The target is a secreted protein from Streptomycetaceae, or possibly one domain of it.

Target sequence: MRTLVLMSALVIAATPSAAPSAPTPADVPAGHVYFWPDPNQTGTAFDYAPPGYKEADAQVMRHAYSFASKATATVYAISRPSSGPCLYRPILPEEYSTNWVDWATKFDGVSDTTMGCAAD

Starting minibinder sequence: NKQQLLKLIFAIAMQMDNPEEFFHMMMKMIEMMMKQLTAMIRELKSKKNKSKRDKRLIKELYEMRRELAEFYDMVSMMLEQYREWKKKQ

A model of the two together, with the target as the first chain:
Amino acid sequence: MRTLVLMSALVIAATPSAAPSAPTPADVPAGHVYFWPDPNQTGTAFDYAPPGYKEADAQVMRHAYSFASKATATVYAISRPSSGPCLYRPILPEEYSTNWVDWATKFDGVSDTTMGCAAD
Amino acid sequence: NKQQLLKLIFAIAMQMDNPEEFFHMMMKMIEMMMKQLTAMIRELKSKKNKSKRDKRLIKELYEMRRELAEFYDMVSMMLEQYREWKKKQ
Repeated sequence: MRTLVLMSALVIAATPSAAPSAPTPADVPAGHVYFWPDPNQTGTAFDYAPPGYKEADAQVMRHAYSFASKATATVYAISRPSSGPCLYRPILPEEYSTNWVDWATKFDGVSDTTMGCAAD
Repeated sequence: NKQQLLKLIFAIAMQMDNPEEFFHMMMKMIEMMMKQLTAMIRELKSKKNKSKRDKRLIKELYEMRRELAEFYDMVSMMLEQYREWKKKQ
């Protein structure tokens, strides 16, 4: 376990990329997390604000290809909340993704807790 | 580099009794690291008089966290590949 943490830190330290260190796109209200059905924050946004679990609407259910968080604490994307095994992916404050291909088809909803799910 | 690290991680996972649990534990550790970076960023952003060095560090911490999030997603993809391989056995 400790070795893997050190190796992860080395990967991070080695990146030269000019990455846009900019925070989340400004159009998301403070305290909210938006999910979009298409990449690059396009389509009708699904709006979440803590607390609790909010099930995705028809536009982003299993089809959320971008997100942006202005929440002040970590929130969690949830897959399969009522049938096991359920999964979560943490979404950090000011984190965003323009092409969330790894989780887009797993997205069932969002919560301010892990709901006891496994990290995935 | 990233490719060598990913190959090492997969090799280690395949030597364990429960590779799926290993991948889940790795993702939880990466999550903790991302949360630590988030706390550091928050502390720096709360300073009244941020130096040029402070502003540069905030940028670097966001970049580090982004790289960890990408790494998290790569480990999740490795787990998915392992699940697919396991089905074929």

All structures and outcomes described here are computed predictions, and none has been measured experimentally.

The first mutant carries the binder edits Y62R, F71I and R83W, all in helix 3. Y62 rests against target E94, F71 has no stable target contact, and R83 forms a salt bridge with target D120. On this prediction, the edits would make binding far weaker. No reliable binding mode emerges, so contacts cannot explain the loss.

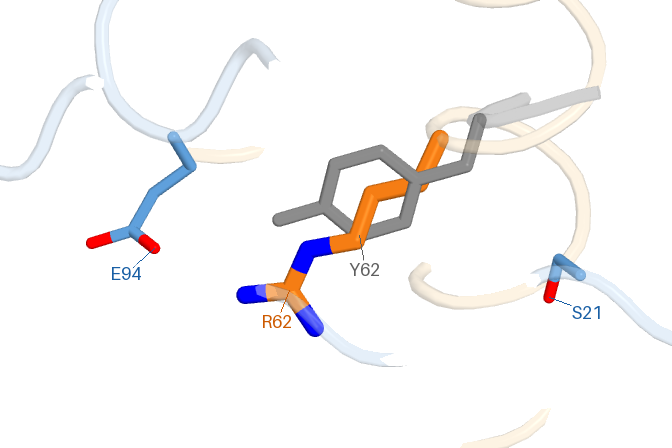
Y62R beside target S21 and E94, with the old side chain gray, the new one orange and target residues blue. Each close-up shows one of several predicted models, with close polar atoms joined by dashes; the discussion ignores those that don't recur across predictions.

The next mutant combines L5M, E31Q and K59Y. L5 in helix 1 has no target partner, E31 in helix 2 hydrogen-bonds to target Y88 and touches target P90, and K59 in helix 3 meets target S21. This variant is predicted to leave the binder much less able to bind. Its placement is uncertain, and no single edit can be blamed.

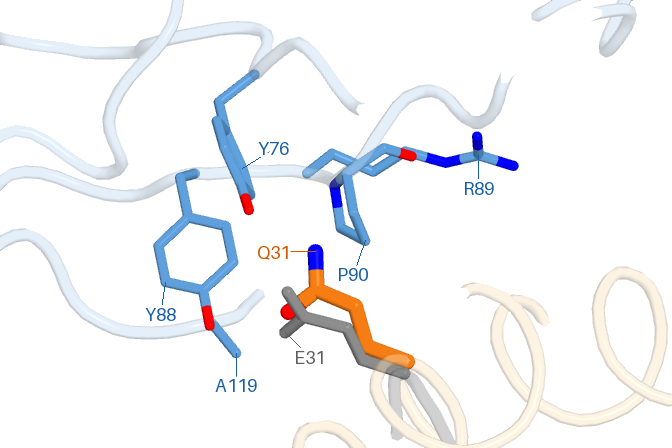
E31Q overlaid on the parent's pose, near target Y76, Y88 and P90.

I9V, M27E and R83N alter a noncontacting helix 1 residue, a helix 2 methionine lying against target A119 and D120, and the arginine paired with target D120. The computed effect is strongly unfavorable. E27 touches only target D120, N83 disengages, and binder Y72 loses that aspartate too. Repulsion between the neighboring carboxylates may contribute.

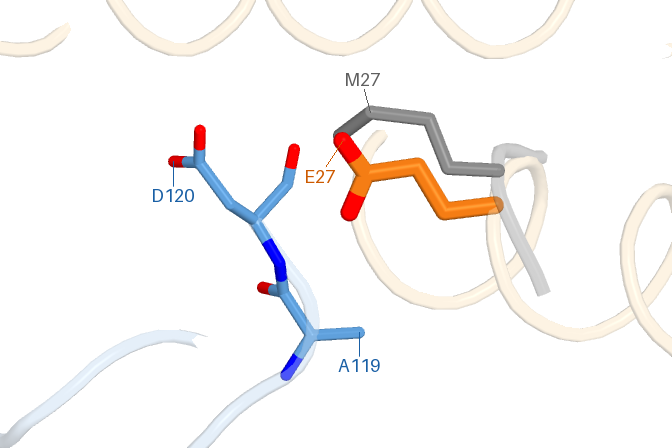
M27E with target A119 and D120.

R83M alone replaces the arginine that bridges to target D120. According to the prediction, it makes the binder about as good at holding the target, and the parent sequence is retained. M83 makes no lasting contact, suggesting that the salt bridge is dispensable.

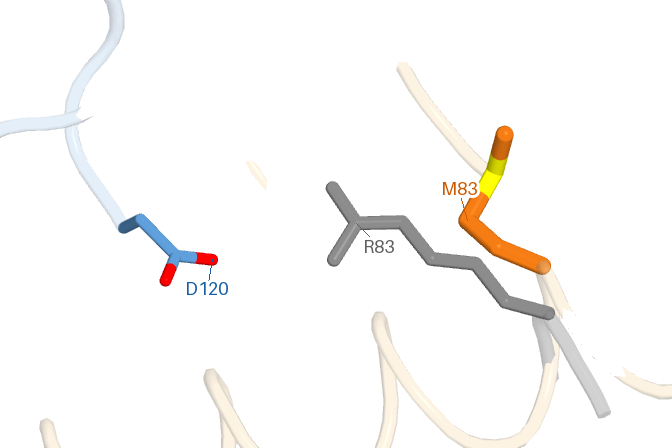
R83M with target D120.

K28R, S76T and K87A come together. K28 in helix 2 grazes target Y88 and A119, S76 in helix 3 hydrogen-bonds to target D120, and K87 lies outside the interface. The substitutions enhance predicted affinity, and all enter the parent sequence. R28 bonds to the backbone of target A119, while T76 brushes target L87, W103 and K106. The binder shifts, giving up some contacts with target A119 and D120, but E31 now bonds to target Y76, E80 meets target L87, and R83 bonds to the backbone of target P85. This repositioning may explain the gain, although no edit is isolated.

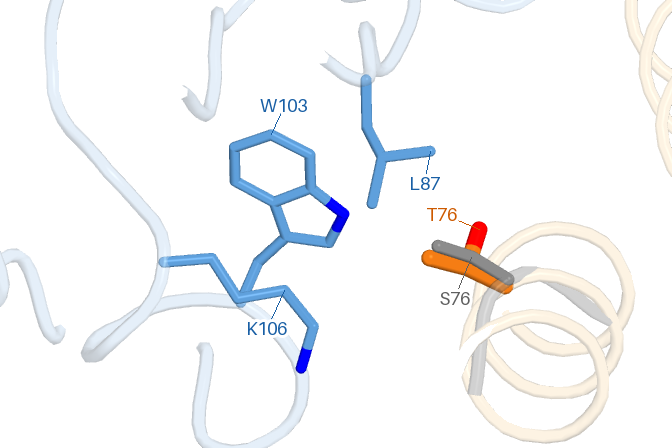
S76T near target L87, W103 and K106, with the previous binder overlaid on the new pose.

R28M, E31D and E70D change the arginine bonded to target A119, the glutamate bonded to target Y76 and Y88, and a noncontacting helix 3 residue. On this prediction, binding would be far weaker. M28 and D70 have no partners, and D31 only skims target Y88 and P90. Aspartate may be too short to reach the tyrosine hydroxyls.

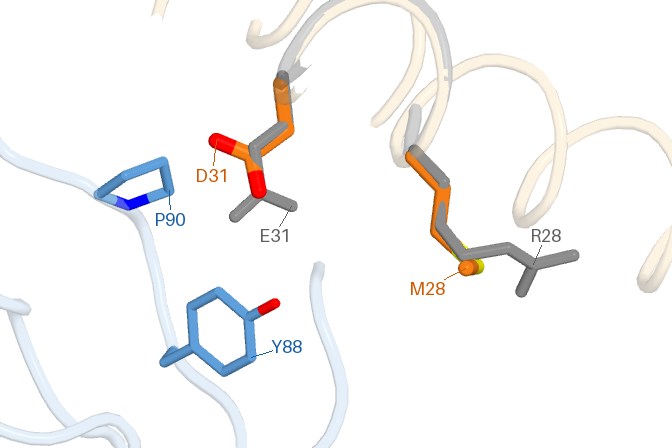
E31D and R28M with target Y88 and P90, the parent overlaid on the new pose.

E20G, E21D and K35A all fall in helix 2. E20 grazes target P85, E21 sits near the like charge of target D120, and K35 lies against target T74 while bonding to target Y76. The variant is expected to be much less able to bind. None of the new residues holds a contact, and binder E31 loses target Y76. Both the missing lysine and glycine's tendency to loosen helices could matter.

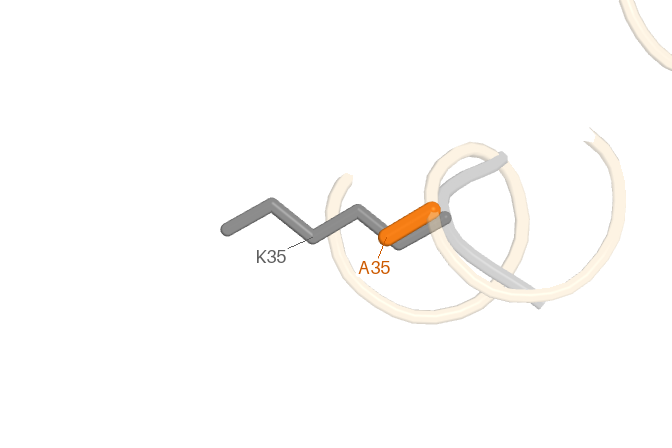
K35A, with the parent overlaid on the new pose.

Another mutant joins E31Q to A69E and E80M in helix 3. E31 bonds to target Y76 and Y88, A69 lightly touches target R89 and E95, and E80 contacts target L87 and pairs with target K106. The modelled effect is strongly unfavorable. With no dependable pose, the cause stays open, though neutralizing two interface glutamates is a candidate.

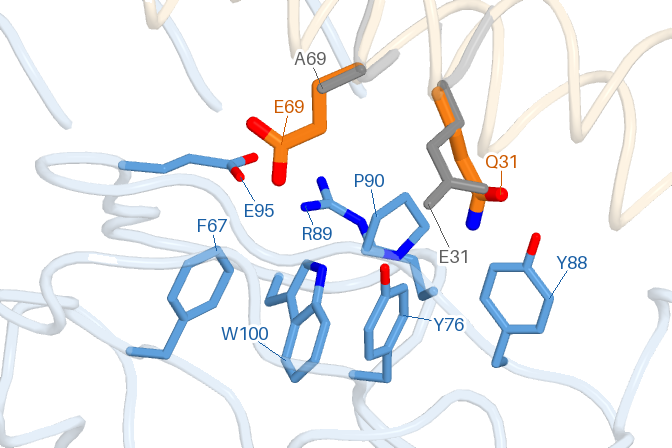
E31Q and A69E overlaid on the parent's pose, near target Y76, Y88, R89 and E95.

R28N, R66K and A69L replace the arginine bonded to target A119, a noncontacting helix 3 arginine, and the alanine near target R89 and E95. According to the prediction, they make the binder far worse at holding the target. N28 disengages, K66 grazes target P20, and L69 presses against target L92 and E95. Binder Y72 loses its hold on target Y88 and R89, perhaps because the bulkier leucine displaces the helix.

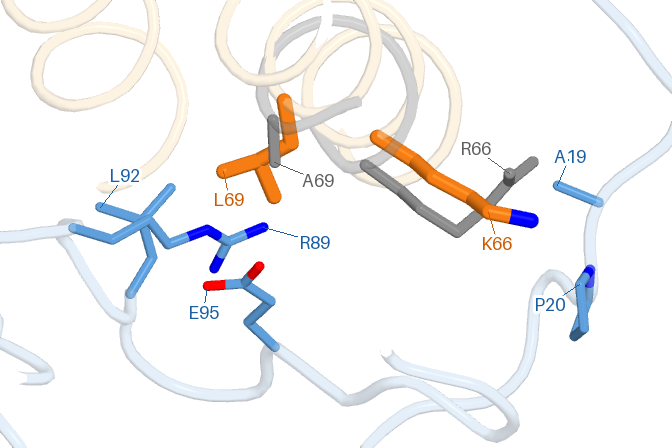
A69L and R66K near target P20, L92 and E95, with the parent overlaid on the new pose.

E31K, R65L and D73N each alter a charge. E31 bonds to target Y76 and Y88; in helix 3, R65 lies along target L92 and E95 and bonds to the backbone of target P93, while D73 pairs with target R89. The substitutions sharply reduce predicted affinity. No trustworthy pose remains, plausibly because several polar anchors change at once.

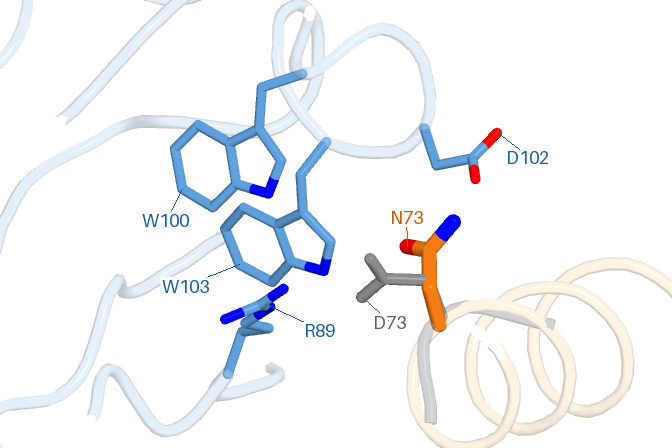
D73N overlaid on the parent's pose, near target R89, D102 and W103.

K35Y alone replaces the lysine that meets target T74 and Y76. On this prediction, it would make binding far weaker. Y35 settles against target P90 and L92, and the shifted binder loses contacts made by its E31, E80 and R83. Aromatic packing apparently cannot replace lysine's flexible reach to target Y76.

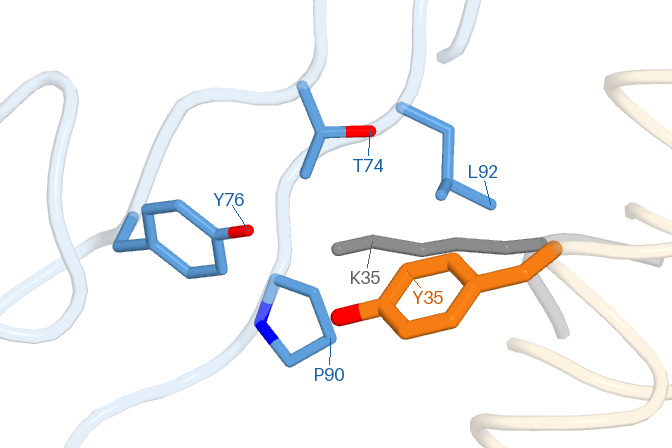
K35Y with target T74, Y76, P90 and L92.

D73E lengthens the aspartate that pairs with target R89 beside target D102. The variant is predicted to be much less able to bind. The binder adopts a different pose, with E73 hydrogen-bonded to target W103 and paired with target K106. Since charge is conserved, side-chain length seems decisive.

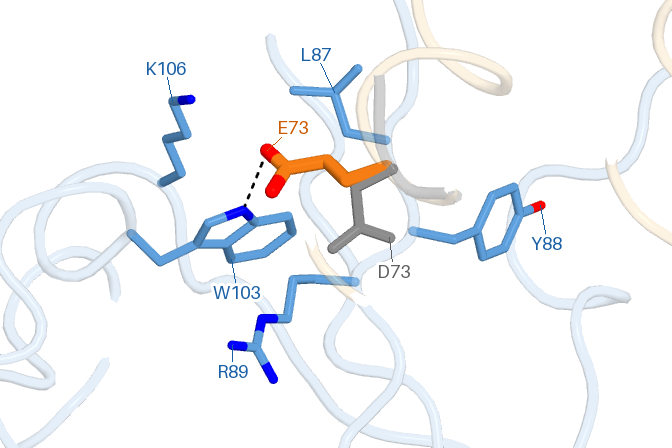
D73E near target R89, W103 and K106, with the parent overlaid on the new pose.

E20S, M34F and E80M affect the glutamate grazing target P85, a helix 2 methionine against target L92, and the glutamate paired with target K106. The computed effect is strongly unfavorable. S20 touches target D120, F34 meets target L92 and E95, and M80 keeps only target L87. The lost salt bridge may contribute, as may the loss of binder E31's bonds to the target tyrosines.

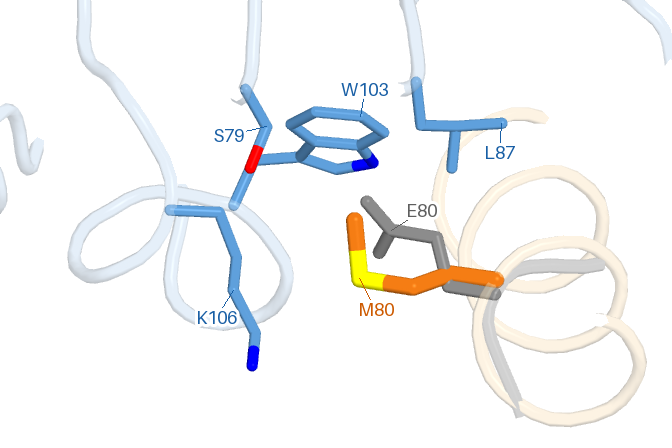
E80M near target L87, W103 and K106, with the parent overlaid on the new pose.

R83E reverses the charge of the residue now bonded to the backbone of target P85. According to the prediction, it makes the binder worse at holding the target. E83 finds no partner, binder E80 leaves target L87 and K106, and some starting contacts return. Glutamate cannot donate a hydrogen bond to a backbone carbonyl, so arginine may support this pose despite being dispensable in the starting one.

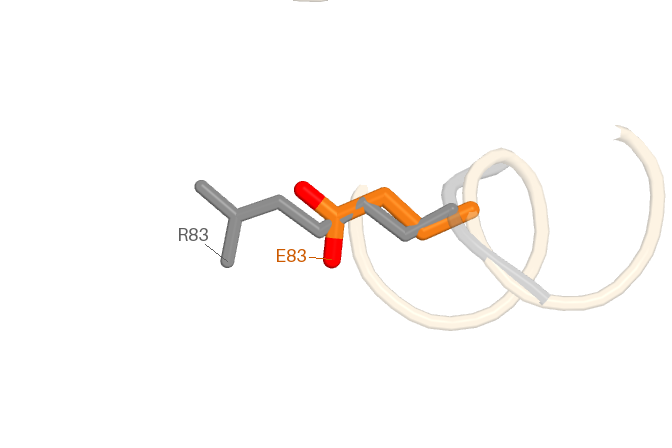
R83E, with the parent overlaid on the new pose.

E31M, R65L and R83A put nonpolar side chains in place of those bonded to target Y76 and Y88, target P93 and target P85, respectively. The substitutions greatly reduce modelled affinity. The binder cannot be placed reliably, so blaming the missing hydrogen bonds remains an inference.

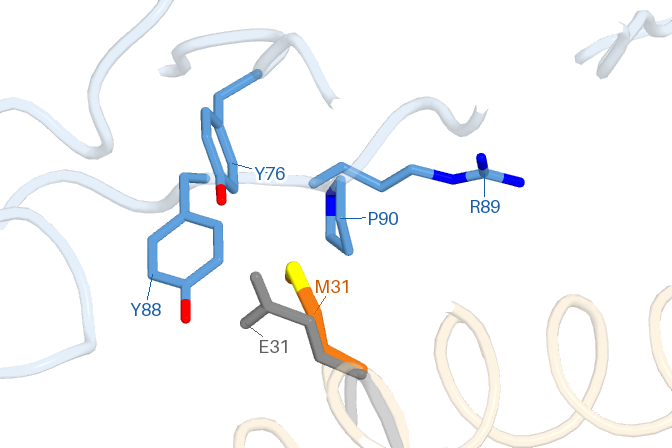
E31M overlaid on the parent's pose, near target Y76, Y88 and P90.

Y72W enlarges a helix 3 aromatic that lies against target R89 and P90 and bonds to the backbone of target Y88. On this prediction, it would make binding stronger, and it joins the parent sequence. W72 preserves those contacts and adds packing against target Y88. Binder E31 leaves target Y88 and settles against target Y76, while M34 gains target P90 and T76 gains target L87. The indole probably covers this strand more fully while still donating a hydrogen bond.

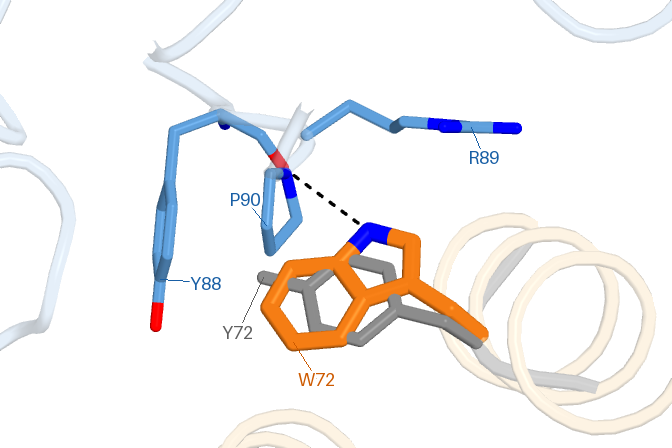
Y72W near target Y88, R89 and P90, with the previous binder overlaid on the new pose.

M29E adds a charge at a helix 2 position without stable target contact. The variant is expected to be about as able to bind, and it is not carried forward. E29 also has no partner, which likely explains the indifference.

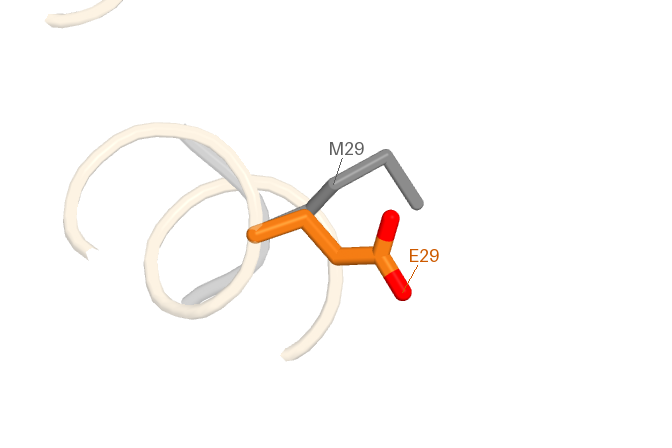
M29E in close-up.

The best design carries K28R, Y72W, S76T and K87A, and is predicted to bind far better than the start, with a confidently modelled interface.

Final sequence: NKQQLLKLIFAIAMQMDNPEEFFHMMMRMIEMMMKQLTAMIRELKSKKNKSKRDKRLIKELYEMRRELAEFWDMVTMMLEQYREWKAKQ

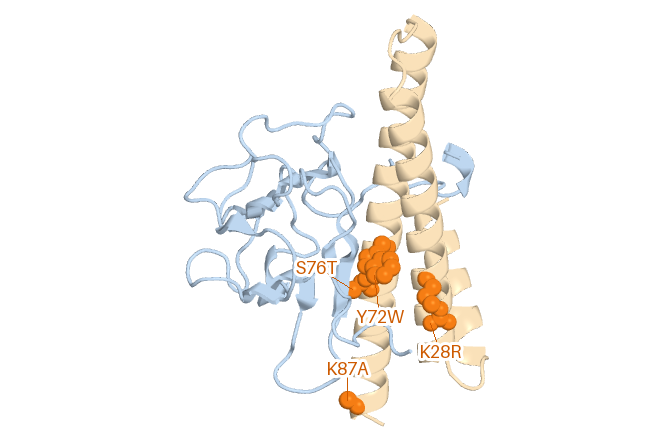
The final complex, with the target pale blue, the binder pale orange and the changed side chains as orange spheres.

The predictions favor a binder whose helices 2 and 3 cover the target from P85 to E94, together with target Y76. Single edits give the firmest guidance: tryptophan at binder position 72 for packing and a backbone hydrogen bond, lysine at 35 to reach target Y76, a short aspartate at 73 for target R89, and arginine rather than glutamate at 83.

Combined edits suggest, less securely, keeping binder E31 as a long hydrogen-bond acceptor, R65 as a donor to target P93, E80 opposite target K106, and M34 and T76 against the target's nonpolar side chains. The predictions disfavor an aromatic tyrosine at 35, a longer acid at 73, and combinations that strip polar anchors or put an acid at 27 beside target D120. New local contacts are expected to help little when they pull the binder away from its existing anchors.